The target is a CsbD-like domain-containing protein from Pseudomonadota.

Target sequence: MNWDQVKGNWKQVKGKAQQMWGDITDDELDVIEGKREELVGRLQAKYGYTKEKAEEEADGWVQKL

Starting antibody Fv, with heavy (H:) and light (L:) chains each numbered sequentially: VH: EVQLQQSGAELVKPGASVKLSCTASGFSSTNTPAHWVKQRPEQGLEWIGRIYPYSGRTRYDPKFQGKATITADTSSNSAYLQVSSLTSEDTAVYYCARDSEKPPGMAYWGQGTSVTVSS VL: DIQMTQTTSSLSASLGDRVTISCRASQDIGRALNWYQQKPDGTVKLLIYYASRLQSGVPSRFSGSGSGTDYSLTISNLEQEDVATYFCQQGRSVTSTFGGGTKLEIK

Structure prediction before any mutation:
Amino acid sequence: MNWDQVKGNWKQVKGKAQQMWGDITDDELDVIEGKREELVGRLQAKYGYTKEKAEEEADGWVQKL
Amino acid sequence: EVQLQQSGAELVKPGASVKLSCTASGFSSTNTPAHWVKQRPEQGLEWIGRIYPYSGRTRYDPKFQGKATITADTSSNSAYLQVSSLTSEDTAVYYCARDSEKPPGMAYWGQGTSVTVSS
Amino acid sequence: DIQMTQTTSSLSASLGDRVTISCRASQDIGRALNWYQQKPDGTVKLLIYYASRLQSGVPSRFSGSGSGTDYSLTISNLEQEDVATYFCQQGRSVTSTFGGGTKLEIK
Repeated sequence: MNWDQVKGNWKQVKGKAQQMWGDITDDELDVIEGKREELVGRLQAKYGYTKEKAEEEADGWVQKL
Repeated sequence: EVQLQQSGAELVKPGASVKLSCTASGFSSTNTPAHWVKQRPEQGLEWIGRIYPYSGRTRYDPKFQGKATITADTSSNSAYLQVSSLTSEDTAVYYCARDSEKPPGMAYWGQGTSVTVSS
Repeated sequence: DIQMTQTTSSLSASLGDRVTISCRASQDIGRALNWYQQKPDGTVKLLIYYASRLQSGVPSRFSGSGSGTDYSLTISNLEQEDVATYFCQQGRSVTSTFGGGTKLEIK
């Protein structure tokens, strides 16, 4: 998928995001709403990544979808 | 079950290049980053770099910039490491490793490939 | 670059002991810290990720702790199969680095 597809299909894919990043809560998934910048900020906060690292991880995950 | 199979041991001359391969079986890790790690005798593990197989995006430790080239072939589920302008300092075991679908850490490791550079 | 330091290069312990291996980062790595075990035959496996999360299939006698710059791996009830070299690794930045390793032997 690309980020536009993820945003449009967030209900269908958010469970896979939580399988990938188990420290992200259900409420946080709902706030993210498939938005790249929201997921990136959450990965930085929950996993200690730099912004650049979190961007690479999020983009890599989206390409798997 | 994911398994990483690396190519066989190499005996090479200084100034040459070598290309090592790493083939994954099991589809859960086909899109996760592939890493290469160097280990000299009595030294620790050195991260060389990684590739995201589908985009071809790479990152290298600055020490290996221009020395190492990482590529991937998604159709064969393989990653490759080319080491150029070989010297005795390149004599090492080279490991491939891959992340799982969970983001932290290199969850799967190959058996290592021994490279010996000698005149 | 973020440097990872394991000041203890080797240590010796008895079966059943509790052993703690330390790792220090040159800057705050936000718990983006992993631990690996390398057996004498060269086999490497992930033990701990995100400082304290146990990888699937790893015995519960392994645990990790720490935050900021200071991290540790603890092996409780040491067993013969735990003879290995243990490496920490930071996953915080786009360029990863390993610590120098700590070799564990049974006396």

All structures and binding effects here, however believable, are computed predictions rather than measurements.

Round 1 mutates H:arginine 57 to leucine, H:arginine 59 to aspartate and L:glycine 91 to aspartate. Both CDR-H2 arginines form salt bridges with target Glu56, and H:Arg59 also reaches Glu52; L:Gly91 grazes target Tyr49 and Lys53. Predicted affinity decreases sharply. The model cannot place this variant reliably, plausibly because positive charge facing an acidic patch is removed and negative charge added.

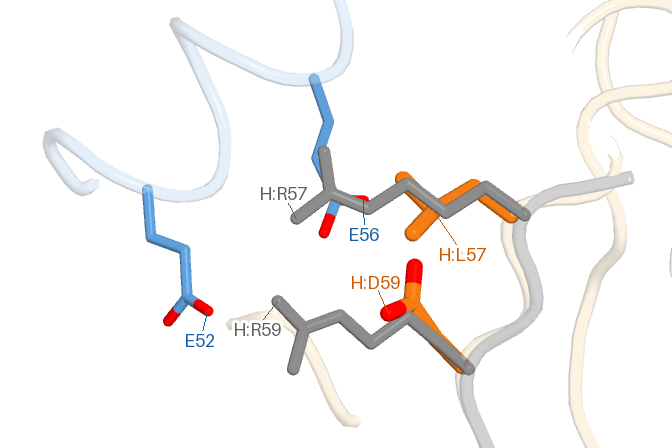
H:Arg57 to leucine and H:Arg59 to aspartate, overlaid on the earlier pose near target Glu52 and Glu56, with old side chains gray, new ones orange and target residues blue. These views use one predicted model apiece and draw its polar contacts as dashes; the discussion ignores those that don't recur across predictions.

Round 2 changes H:lysine 102 to arginine, at a CDR-H3 position that just brushes target Gln19 and Met20. Predicted binding is essentially unchanged. Arginine keeps the same charge and the same marginal contact.

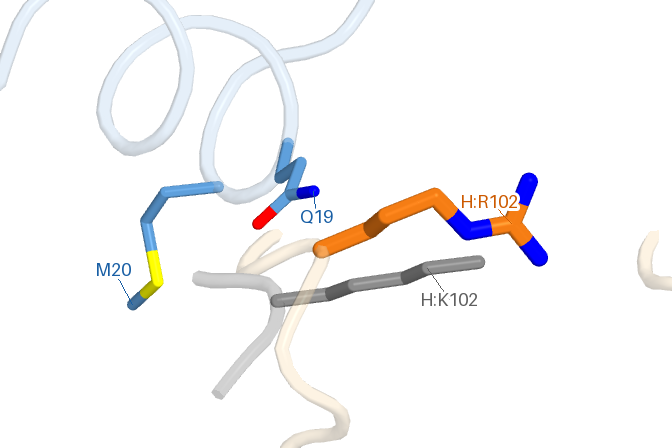
H:Lys102 to arginine, near target Gln19 and Met20.

Round 3 takes L:glycine 30 to phenylalanine in CDR-L1, where glycine skims target Tyr47 and Gly48. The variant is level with the start by the score. The ring rests against Gly48, apparently to little benefit.

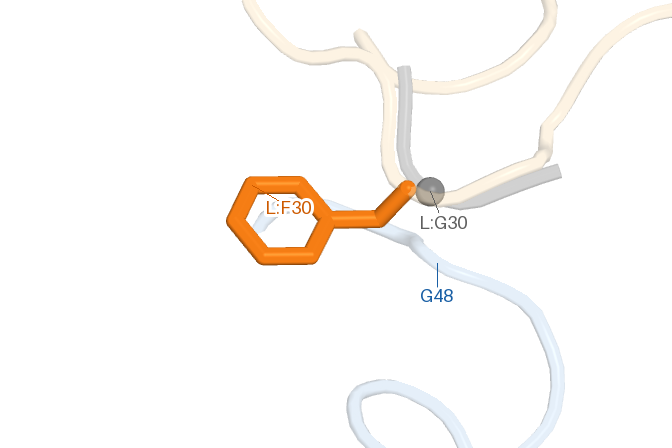
L:Gly30 to phenylalanine, beside target Gly48.

Round 4 combines H:asparagine 31 to glutamine, H:proline 103 to isoleucine and L:arginine 92 to aspartate. H:Asn31 lies against target Lys64 and H:Pro103 against Met20 and Trp21, while L:Arg92 hydrogen-bonds to the backbone of target Gly48 and Thr50. By the model, the result is far less likely to bind. No dependable pose emerges; the charge reversal in CDR-L3 or an altered CDR-H3 shape could be responsible.

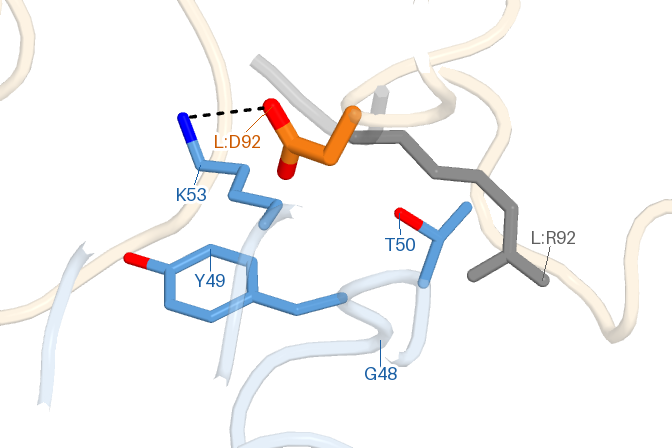
L:Arg92 to aspartate, with target Gly48, Tyr49, Thr50 and Lys53.

Round 5 tries H:asparagine 31 to isoleucine, L:arginine 92 to histidine and L:serine 93 to arginine. The first two sit at target Lys64 and the Gly48–Thr50 loop respectively, and L:Ser93 grazes target Thr50 and Lys53. Predicted affinity holds about steady. Isoleucine still meets Lys64, L:Arg93 stays peripheral, and histidine preserves the hydrogen bonds to the loop's backbone, suggesting that these do not require arginine.

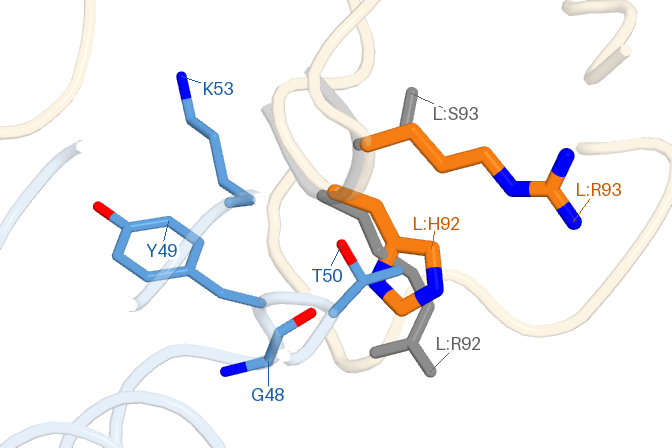
L:Arg92 to histidine and L:Ser93 to arginine, along target Gly48 to Thr50 and Lys53.

Round 6 mutates only L:serine 93 to leucine, at the fringe of target Thr50 and Lys53. The score is comparable, so the starting design remains the current lead. Leucine makes no closer contact than serine.

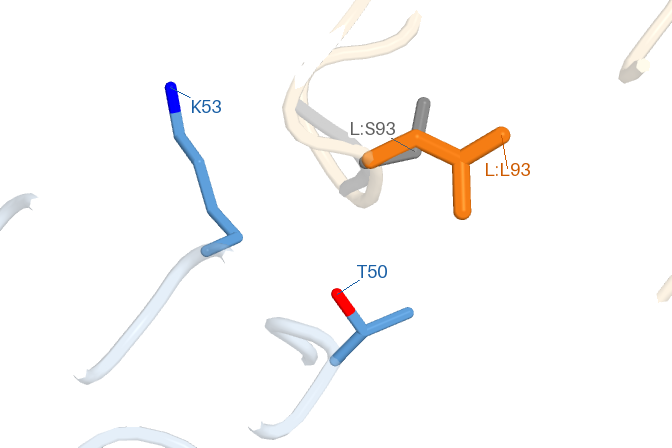
L:Ser93 to leucine, near target Thr50 and Lys53.

Round 7 introduces H:glutamate 101 to glycine, H:proline 103 to glycine and L:leucine 33 to valine. H:Glu101 brushes target Met20 and Lys64, H:Pro103 leans on Met20 and Trp21, and L:Leu33 has no stable target contact. Predicted binding is stronger, and all three mutations enter the current lead. The glycines touch the target only lightly and L:Val33 stays out of contact, but H:Thr32 now meets target Met20, H:Arg50 meets Lys53 and H:Ser55 meets Gln63. L:Tyr50 loses its hydrogen bond to target Lys46. A more flexible, less bulky CDR-H3 may let the antibody settle differently, though no mutation is tested alone.

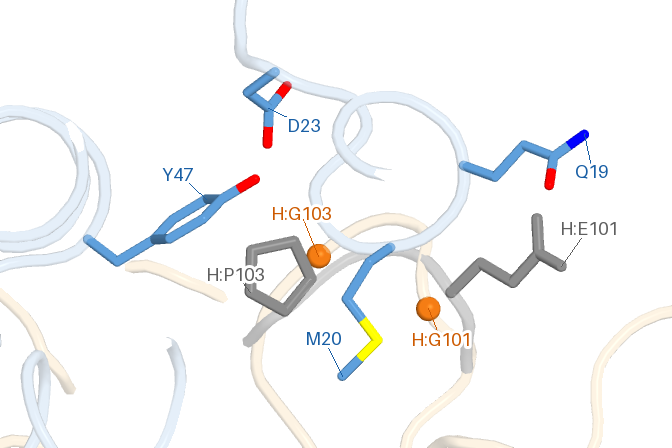
H:Glu101 and H:Pro103 to glycine, with the old binder overlaid on the new pose near target Gln19, Met20, Asp23 and Tyr47.

Round 8 changes H:serine 55 to tyrosine, where the CDR-H2 serine rests on target Gln63. This is predicted to boost binding, and the variant becomes the current lead. Tyrosine covers target Asp59, Gly60 and Gln63, while H:Arg50 slips off Lys53. Gly60 has no side chain, so it probably leaves a flat stretch of helix that suits an aromatic ring.

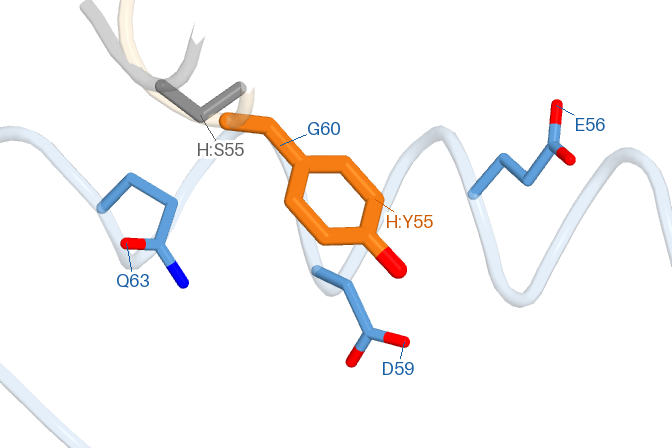
H:Ser55 to tyrosine, against target Glu56, Asp59, Gly60 and Gln63.

Round 9 makes H:tyrosine 55 to tryptophan, H:arginine 57 to lysine and L:glycine 30 to serine. H:Tyr55 covers the patch around target Gly60, H:Arg57 pairs with Glu56, and L:Gly30 skims Gly48. The combination is superior by the score and is carried forward. Tryptophan extends the coverage to Glu56, serine sits against Gly48, and lysine gives up the salt bridge. The larger ring is a plausible contributor, but its effect is not isolated.

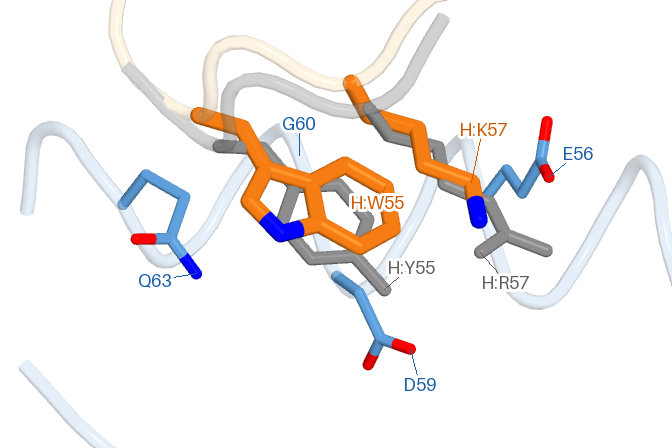
H:Tyr55 to tryptophan and H:Arg57 to lysine, with target Glu56, Asp59, Gly60 and Gln63.

Round 10 tests H:proline 33 to methionine, H:tyrosine 52 to phenylalanine and L:serine 30 to aspartate. H:Pro33 grazes target Glu57, H:Tyr52 lies on Glu56 and hydrogen-bonds to Glu57, and L:Ser30 contacts Gly48. Predicted affinity decreases. Methionine remains marginal and aspartate still meets Gly48. Phenylalanine keeps the ring against the helix but lacks the hydroxyl for bonding to Glu57, a loss that may outweigh a new hydrogen bond from H:Thr30 to target Lys64.

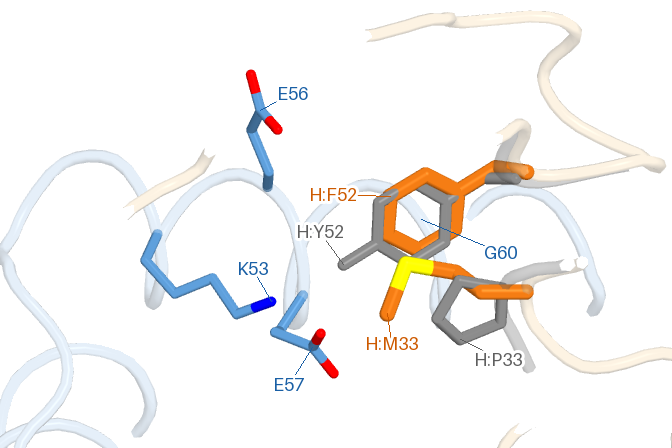
H:Tyr52 to phenylalanine and H:Pro33 to methionine, near target Lys53, Glu56, Glu57 and Gly60.

Round 11 mutates H:tyrosine 52 to arginine, H:tryptophan 55 to tyrosine and H:lysine 102 to tryptophan. The two original rings lie along the target helix from Glu56 to Gln63, and the H:Lys102 backbone bonds to target Gly22 in the current lead. Predicted binding is weaker. H:Arg52 and H:Arg50 gain salt bridges to target Glu57, and H:Trp102 rests on Gln19. However, the ring contacts with Glu56, the Gly22 bond and H:Thr32's contact with Met20 disappear, and charge pairing seemingly does not compensate.

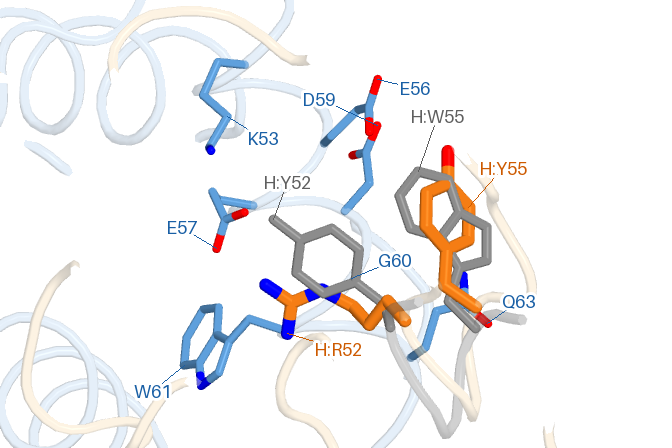
H:Trp55 to tyrosine and H:Tyr52 to arginine, along the target helix from Lys53 to Gln63.

Round 12 brings H:arginine 50 to isoleucine, H:tyrosine 54 to phenylalanine and L:tyrosine 49 to phenylalanine. H:Arg50 forms a salt bridge with target Glu56, H:Tyr54 lies against Lys64, and the framework residue L:Tyr49 brushes Asp23. The variant is inferior by the score. H:Phe54 retains Lys64 and adds Gln63, L:Phe49 drifts out of contact, and isoleucine only skims target Lys53. Losing the salt bridge is a likely cost, as is losing H:Thr32's contact with Met20 and H:Lys102's bond to Gly22.

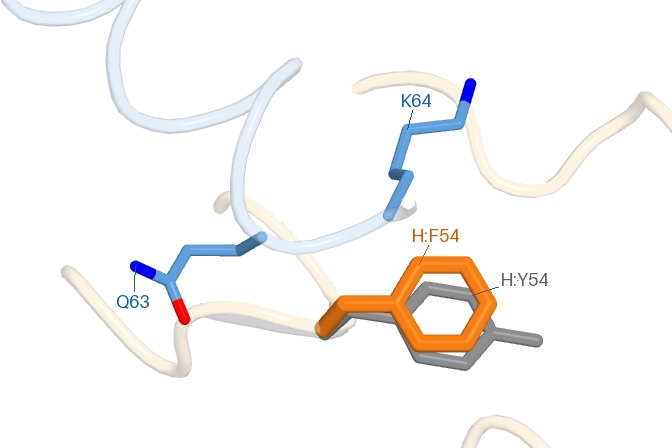
H:Tyr54 to phenylalanine, beside target Gln63 and Lys64.

Round 13 applies H:lysine 57 to arginine, H:glycine 101 to proline and L:serine 30 to tyrosine. H:Lys57 grazes target Glu56, H:Gly101 shares a backbone hydrogen bond with Met20, and L:Ser30 sits on Gly48. The set is predicted to diminish binding. Arginine restores the salt bridge, proline keeps the backbone bond, and tyrosine makes only glancing contact with Gly48. These contacts do not clearly explain the decline; proline may stiffen the loop unhelpfully.

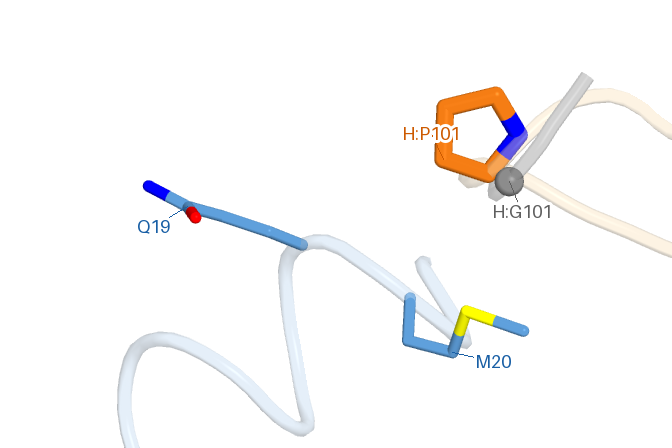
H:Gly101 to proline, near target Gln19 and Met20.

Round 14 changes H:glycine 101 to aspartate, H:glycine 103 to aspartate and L:serine 93 to phenylalanine. H:Gly101 bonds to target Met20, H:Gly103 skims Met20 and Tyr47, and L:Ser93 borders Thr50 and Lys53. Predicted affinity decreases greatly. The model finds no convincing arrangement. Since L:93 has tolerated larger residues, suspicion falls on the carboxylates, placed near nonpolar Met20 and acidic Asp23 of the target.

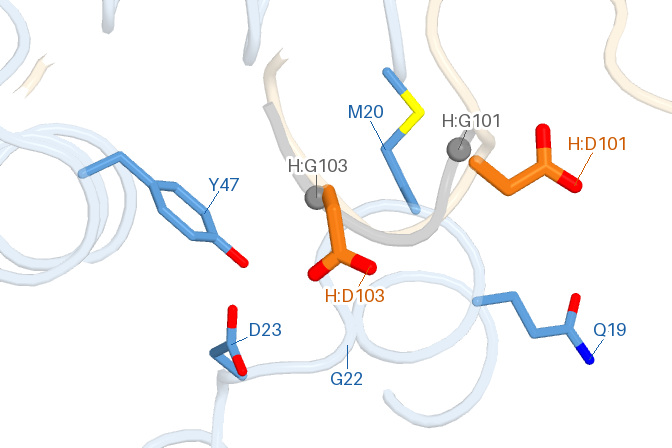
H:Gly101 and H:Gly103 to aspartate, overlaid on the earlier pose near target Gln19, Met20, Gly22, Asp23 and Tyr47.

Round 15 combines H:tryptophan 55 to serine, H:glycine 103 to phenylalanine and L:serine 96 to aspartate. H:Trp55 spans target Glu56, Asp59, Gly60 and Gln63, H:Gly103 brushes Met20 and Tyr47, and L:Ser96 makes no lasting contact. This variant is less likely to bind, by the model. Phenylalanine reaches target Gly22 and Asp23, and aspartate pairs with Lys53, but serine retains only Gln63. Uncovering the helix probably costs more than the additions return, consistent with round 8.

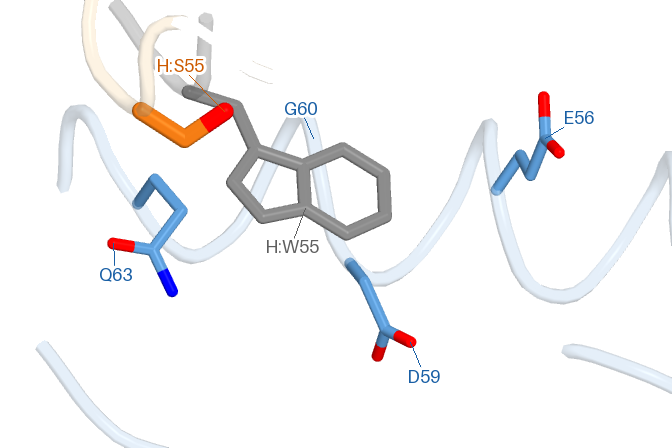
H:Trp55 to serine, with target Glu56, Asp59, Gly60 and Gln63.

The best design overall comes from round 9 and is far superior to the start by the score, with a confidently modelled interface. It carries H:Trp55, H:Lys57, H:Gly101, H:Gly103, L:Ser30 and L:Val33.

Final sequence: VH: EVQLQQSGAELVKPGASVKLSCTASGFSSTNTPAHWVKQRPEQGLEWIGRIYPYWGKTRYDPKFQGKATITADTSSNSAYLQVSSLTSEDTAVYYCARDSGKGPGMAYWGQGTSVTVSS VL: DIQMTQTTSSLSASLGDRVTISCRASQDISRAVNWYQQKPDGTVKLLIYYASRLQSGVPSRFSGSGSGTDYSLTISNLEQEDVATYFCQQGRSVTSTFGGGTKLEIK

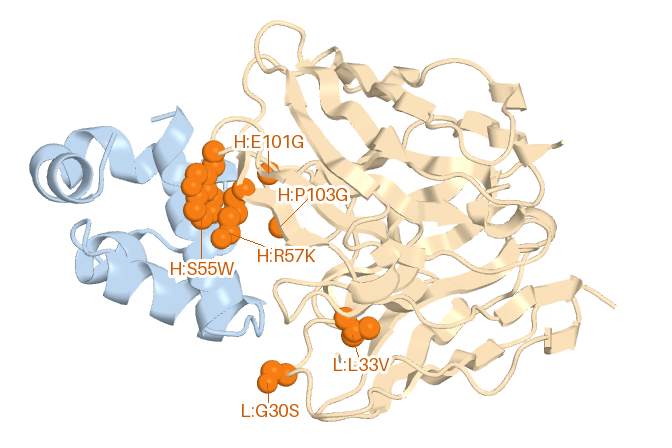
The final complex, with the target pale blue, the binder pale orange and side chains that differ from the start as orange spheres.

Against this target, the predictions favor a large aromatic at H:55 over the helix around Gly60, the only gain traced to a single position. Beside it, they favor tyrosine at H:52 bonding to target Glu57, and arginines at H:50 and H:59 facing the acidic Glu52 and Glu56 patch; lysine serves at H:57. In CDR-H3 they favor glycines at H:101 and H:103, with backbone bonds from H:101 and H:102 to target Met20 and Gly22.

The light chain holds the neighboring surface through L:Tyr50 on target Lys46 and Tyr47, L:Arg53 paired with Asp23, L:Val94 against the helix at Lys53, and arginine or histidine at L:92 bonding to the Gly48–Thr50 loop. Extra bulk at L:30 or L:93 brings no predicted gain. The predictions argue against shrinking H:55, trading aromatic coverage for salt bridges, and adding acidic residues at the core of the interface. Every severe predicted loss includes a new aspartate, though always alongside other mutations.